The binder covers a surface of human MGME1, a mitochondrial exonuclease, that has two parts: a helix bearing both hydrophobic and polar side chains, and a proline-containing loop that carries a phenylalanine and runs into a short helix. The starting design is an 88-residue minibinder that meets this surface with its second and third helices. All structures and outcomes described here are computed rather than measured, and real binding may differ.

Target sequence: VPQNWFPIFNPERSDKPNASDPSVPLKIPLQRNVIPSVTRVLQQTMTKQQVFLLERWKQRMILELGEDGFKEYTSNVFLQGKRFHEALESILSPQETLKERDENLLKSGYIESVQHILKDVSGVRALESAVQHETLNYIGLLDCVAEYQGKLCVIDWKTSEKPKPFIQSTFDNPLQVVAYMGAMNHDTNYSFQVQCGLIVVAYKDGSPAHPHFMDAELCSQYWTKWLLRLEEYTEKKKNQ

Starting binder sequence: SPERLEEIIRKLEEAVKLFEEGKLEEALDILWEVLEELLELIEETGDPELYEILLRVMDALDLIDYGRPEEAIRILEEAIRRLEELIE

Structure prediction before any mutation:
């Protein structure tokens, strides 16, 4: 149980946006500062189990590909992820035209993989938008806020080379979603709140992506775990 | 410690039961706990048999994600037998 508990939801905010909400999704610019990002907090507080799995995976990949091959592999995975997110932002943005897009970004297996999910996504409220939790002092860049099957969600898009049909196999992804959610709900740049989350895992071969819906109760459970990781991070920096 | 090995066996038996009942997410939660406990025991003892058992549990986790639960159950049942031999 975290020592400095803070609520994920803001009772002073509506979870039902006004009819006069803007038609263009919010894109709050990310400002670099000294407070930590969600991803940095999570990377700096990896459990022994997570470190073991990562190191074993690295060693097996290096054995298979060689050190130079592994370096190229990881660079390509990073680039593919970046391109996937860029393509999704373009697809979900009402202001872009197809001629302004890199058409090769739209012709990827990852984009094919999410087509069935995208049909259920509507009412996009934010894209690649910064969030800040002023009280807990962390920042993030959320991928998307939109309705999924009628529920307003913080949506996080992920690529994977292995199937992830169960949320238990997505490691820290649920923590990332709830950290963004909690920050957004208490960020003065946003006038509404979100109580549900969605992790979408897409596959290079175009196989149907796996959605992992998180209702408010599940988000609250993961929020407690996020607060523990943030406390651990804070204690480590205090002792530096 | 026979008591910690017995607890791991009990958790693996419960996970197998849950897999057989189709309660895959609850079973996966238990398997991740087992993995953590095995890592702690391996760190404390250096026992190579525990390390091999850990690798089999990891194989079972992968098989569940790939939609092959019957094979995962067989691997977990073998892991249980190997753990029981360590107690005896």

Each candidate is made from, and compared with, the parent sequence, meaning the best design up to that point. The first carries L24I and E25D in helix 2, where Leu24 rests against target Phe166 and Glu25 lies against target Phe166 and Gln168. It ranks slightly lower and is set aside. Ile24 still meets Phe166, but Asp25 keeps only Gln168, a loss of contact that may explain the small decline.

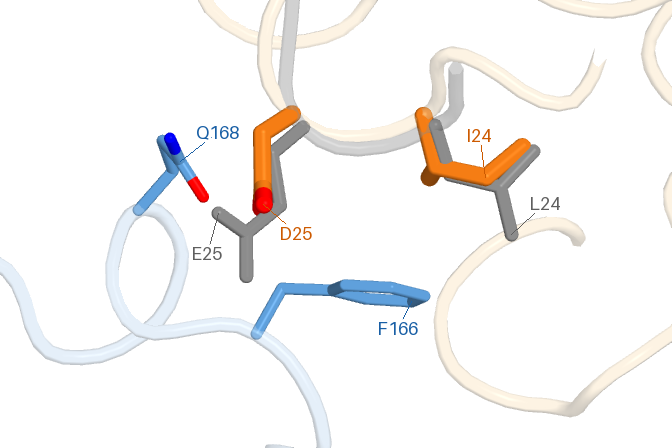
E25D and L24I beside target Phe166 and Gln168, with old side chains in gray, new ones in orange and target residues in blue. These views use one predicted model apiece and draw its polar contacts as dashes; the text goes by what most predictions agree on, which may be fewer bonds.

The next candidate pairs L24I with L54M, in helix 3, where Leu54 contacts target Phe52. Predicted binding is essentially unchanged, and the parent sequence stays. Both new residues keep their partners, suggesting that these hydrophobic exchanges are tolerated, although opposing effects could cancel.

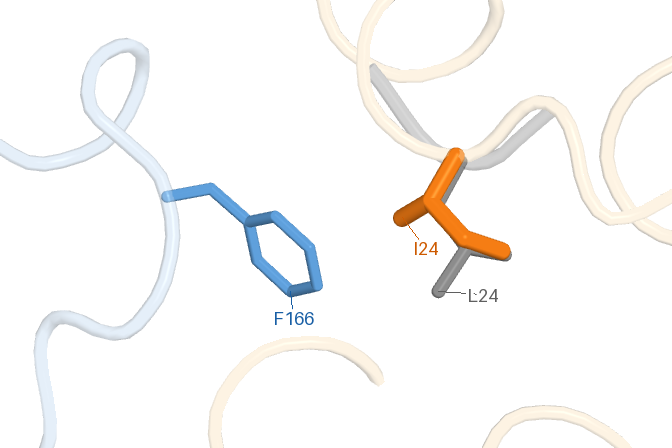
L24I next to target Phe166.

I64L alters a helix 3 isoleucine that sits against target Phe166. The mutation is predicted to weaken binding and is dropped. Leu64 only grazes target Pro165 and Phe166, and binder Glu25 also loses Phe166. Since leucine and isoleucine are the same size, the position of the branch probably matters for the fit against this ring.

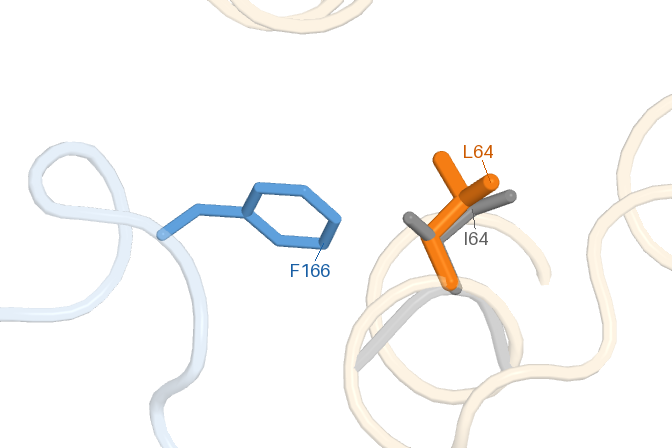
I64L with target Phe166.

L24I is then combined with D65E. In helix 3, Asp65 touches target Pro165 and hydrogen bonds to target Ser169. This candidate ranks lower and is not kept. Glu65 retains the hydrogen bond but leaves Pro165, so the longer acid may fit the loop less well, though its effect is not isolated from that of L24I.

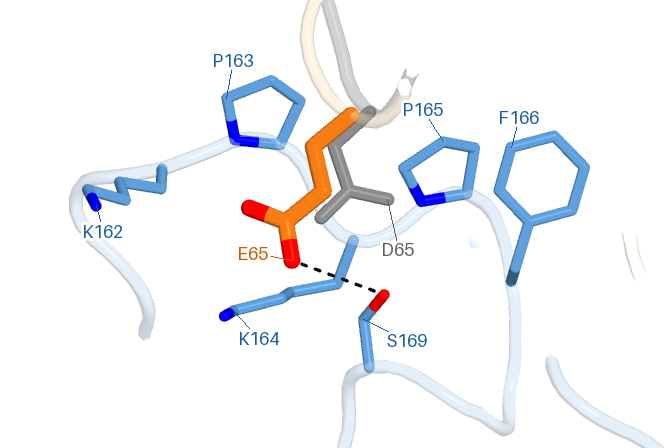
D65E among target Lys162, Pro163, Lys164, Pro165, Phe166 and Ser169.

L24M, on its own, replaces the binder leucine beside target Phe166. It is expected to enhance affinity, and the candidate becomes the parent sequence. Met24 keeps the Phe166 contact, while binder Trp32 gains a hydrogen bond to the backbone of target Gln168. The flexible, unbranched methionine may adapt to the ring and let helix 2 settle more favorably.

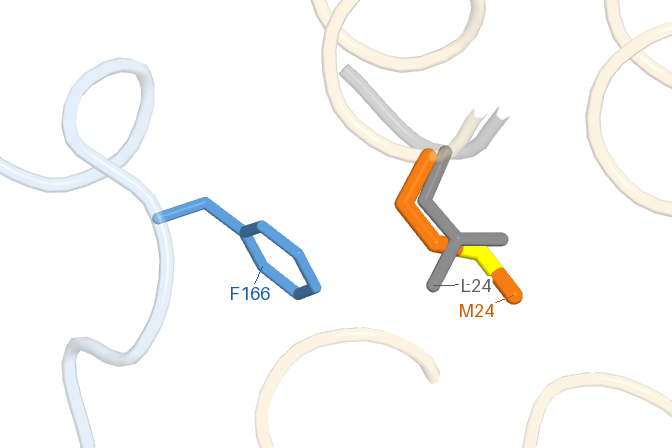
L24M beside target Phe166.

M24I changes that Phe166 contact again, together with E52D at a helix 3 position with no lasting target contact. The pair ranks slightly lower, so Met24 stays. Ile24 still touches Phe166 and binder Asp52 remains off the interface, which makes the loss of methionine the likelier cause.

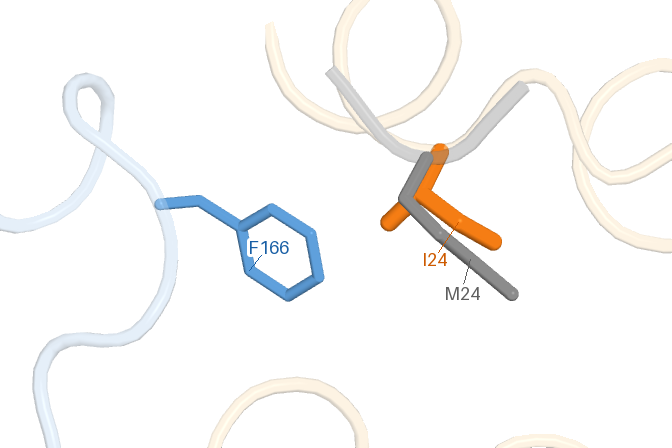
M24I beside target Phe166.

Another candidate joins M24I to E25Q, altering both the methionine on target Phe166 and the glutamate spanning target Phe166 and Gln168. Weaker binding is predicted, and neither mutation is retained. Gln25 contacts only Gln168, and binder Trp32 loses its hydrogen bond to that residue's backbone. Glutamine is about as long as glutamate, so reach alone seems unlikely to explain what position 25 needs.

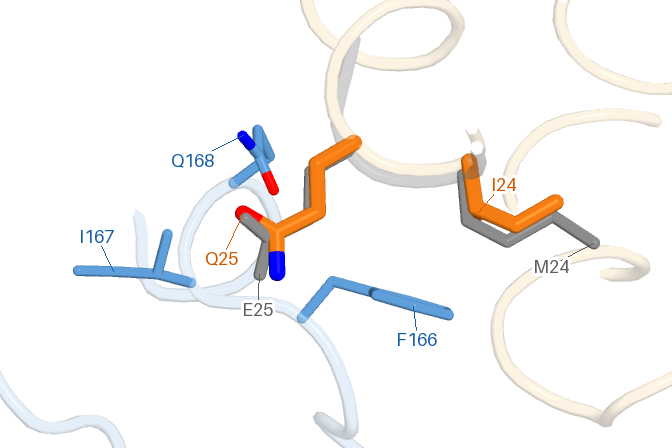
E25Q and M24I with target Phe166, Ile167 and Gln168.

M58V shortens a helix 3 residue that lies across target Phe52, Leu53 and Arg56. The candidate ranks higher and is carried forward. Val58 touches only Leu53, but along binder helix 2, Glu36 now meets target Gln49 and Leu39 reaches target Lys48, while Leu35 draws away from Gln49. A compact side chain may allow the binder to seat differently against the target helix, outweighing the contacts given up.

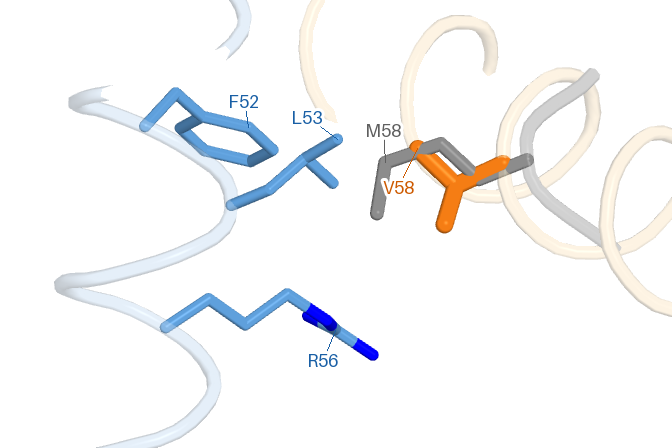
M58V facing target Phe52, Leu53 and Arg56.

M24I, E43Q and V58M are introduced together. In the parent sequence, Met24 contacts target Phe166, Glu43 in helix 2 forms a salt bridge with target Lys48, and Val58 meets target Leu53. The combination is expected to reduce affinity and is discarded. Neutral Gln43 hardly reaches Lys48, and although Met58 recovers its earlier partners, the helix 2 contacts gained with valine disappear. Any of the three mutations could contribute.

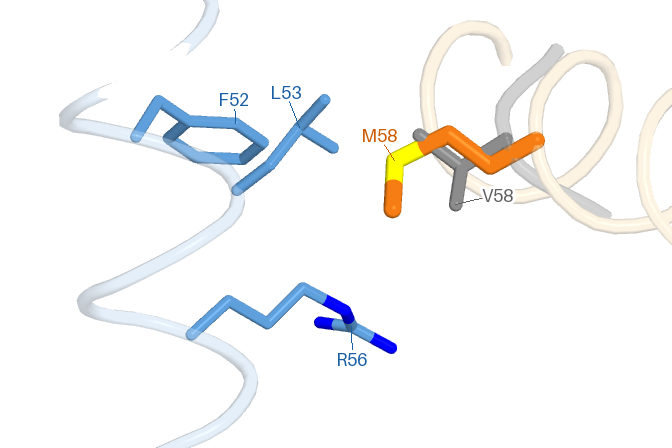
V58M with target Phe52, Leu53 and Arg56.

The same M24I and V58M mutations next accompany D62E, at a helix 3 aspartate that only brushes target Lys162. This candidate ranks below the parent sequence, which stands. Glu62 forms a salt bridge with Lys162, but binder Glu36 and Leu39 again lose target Gln49 and Lys48, respectively. Whatever the new ion pair offers, it apparently does not offset the other changes.

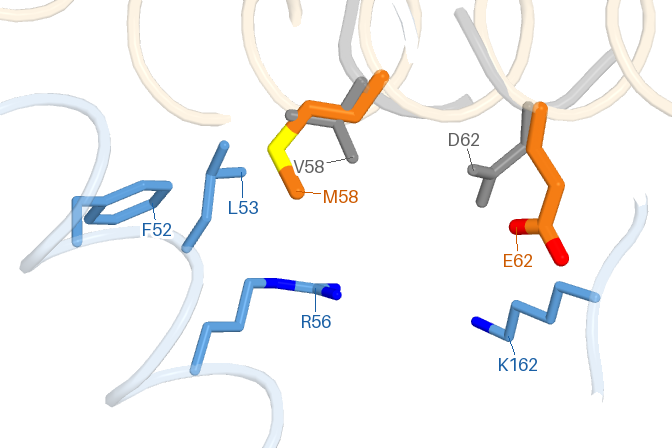
V58M and D62E with target Phe52, Leu53, Arg56 and Lys162.

M24I and V58M are also combined with E25S, at the glutamate that lies along target Phe166 and Gln168. The set is predicted to weaken binding and is not adopted. Ser25 hydrogen bonds to Gln168 but gives up Phe166, binder Asp29 fits less closely against Gln168, and the contacts that came with Val58 vanish. The serine's own effect cannot be separated from the rest.

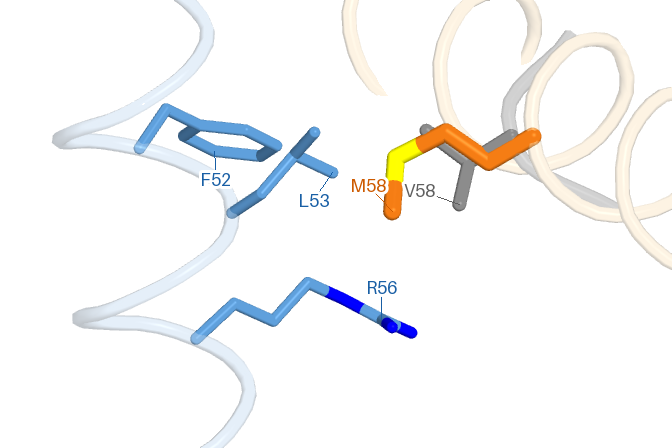
V58M opposite target Phe52, Leu53 and Arg56.

L35M changes a helix 2 leucine that now makes only marginal contact with target Gln49. The mutation is predicted to strengthen binding and enters the parent sequence. Met35 lies against both Gln49 and Leu53 of the target, so its longer side chain plausibly fills space that leucine leaves open.

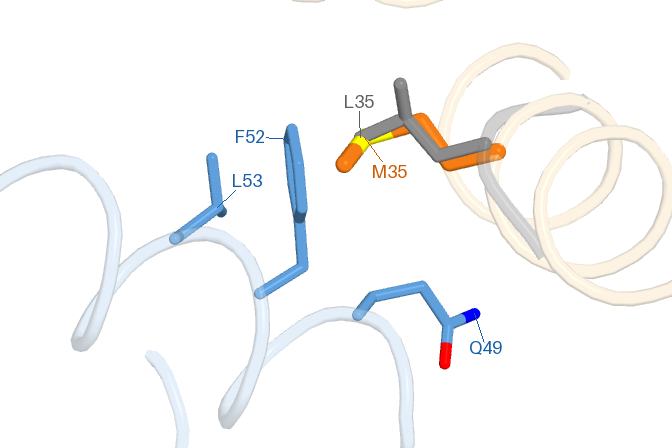
L35M near target Gln49, Phe52 and Leu53.

In helix 3, L55I and L61W replace a leucine touching target Arg56 and one with no persistent target contact, respectively. The candidate ranks higher, and both mutations are kept. Ile55 contacts target Phe52 as well as Arg56, while Trp61 rests on target Gln168 and hydrogen bonds to target Ser169. Binder Trp32 also gains target Gln50, and binder Glu40 gains target Lys48. The indole offers both a broad surface and a hydrogen bond donor, but either mutation could account for the improvement.

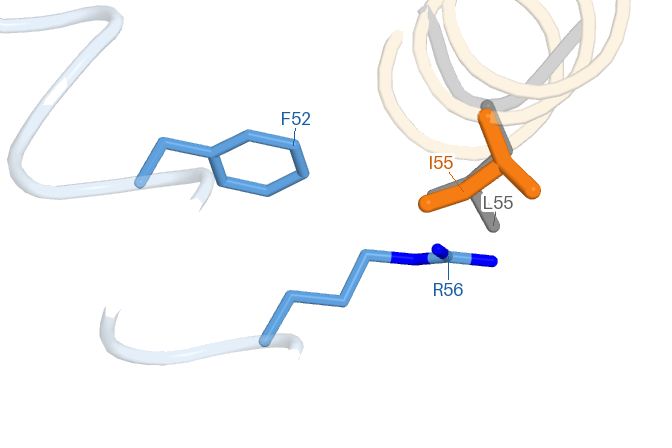
L55I with target Phe52 and Arg56.

D29E, L39I and Y66E follow as a group. Binder Asp29 hydrogen bonds to target Gln168, Leu39 contacts target Lys48, Gln49 and Phe52, and Tyr66 leans on target Pro163. Expected affinity is about the same, leaving the parent sequence in place. Glu29 and Ile39 preserve their contacts, whereas Glu66 nearly loses Pro163, which hints that the tyrosine contact contributes little.

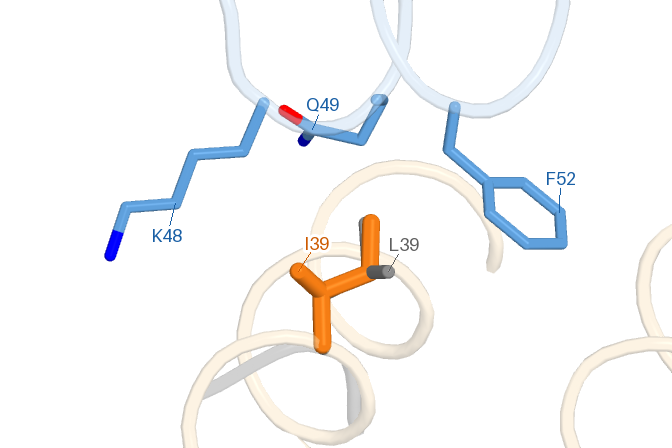
L39I beside target Lys48, Gln49 and Phe52.

E25V, alone, replaces the binder glutamate adjoining target Phe166 and Gln168. It probably ranks lower, and Glu25 is retained. Val25 keeps only Gln168. Every replacement tried at this position loses Phe166, which suggests that this contact is useful.

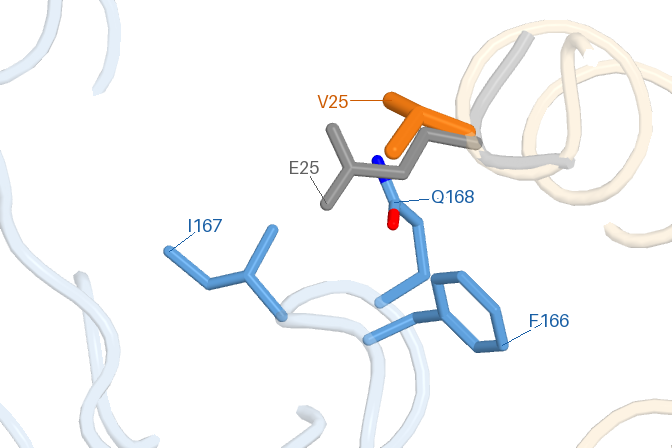
E25V with target Phe166, Ile167 and Gln168.

Y51W enlarges a helix 3 aromatic residue that contacts target Phe52. The candidate ranks about level with the parent sequence and is not taken up. Trp51 keeps Phe52 and binder Val58 now reaches it too, but binder Glu40 loses target Lys48. These shifts may balance one another.

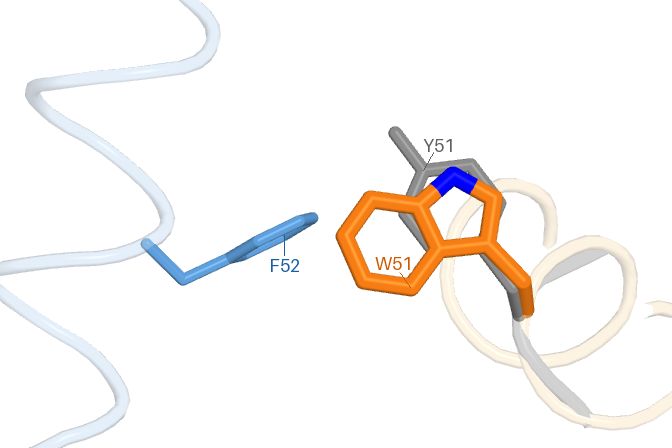
Y51W next to target Phe52.

The best design overall carries L24M, L35M, L55I, M58V and L61W. It ranks far higher than the starting design, and its interface is predicted with confidence.

Final binder sequence: SPERLEEIIRKLEEAVKLFEEGKMEEALDILWEVMEELLELIEETGDPELYEILIRVVDAWDLIDYGRPEEAIRILEEAIRRLEELIE

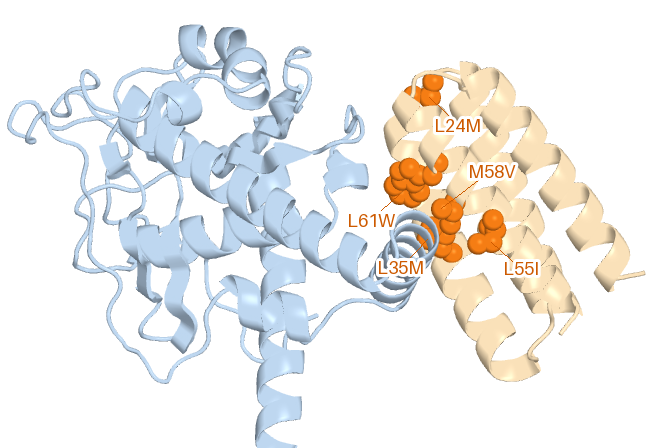
The final complex, with the target in pale blue, the binder in pale orange and side chains that differ from the start as orange spheres.

Against the target helix, the predictions favor hydrophobic side chains of well-matched size: a long methionine at binder position 35 and a compact valine at 58, both on target Leu53. Binder Trp32 bridges this helix and target Phe171, while binder Leu39, Tyr51, Leu54 and Ile55 surround target Phe52, where similar side chains appear tolerated. In the final model, binder Glu43, Asp59 and Asp62 pair with target Lys48, Arg56 and Lys162, respectively, although none of these acids is tested alone.

Around target Phe166, the predictions favor binder Met24, Ile64 and probably Glu25, alongside the unchanged Leu28. Target Gln168 and Ser169 find hydrogen bonding partners in binder Asp29, Asp65 and Trp61, the last favored jointly with Ile55. The changes to avoid are leucine at 64 and a return to methionine at 58 and, less certainly, isoleucine in place of Met24, a longer acid at 65 and replacements at 25 that give up Phe166.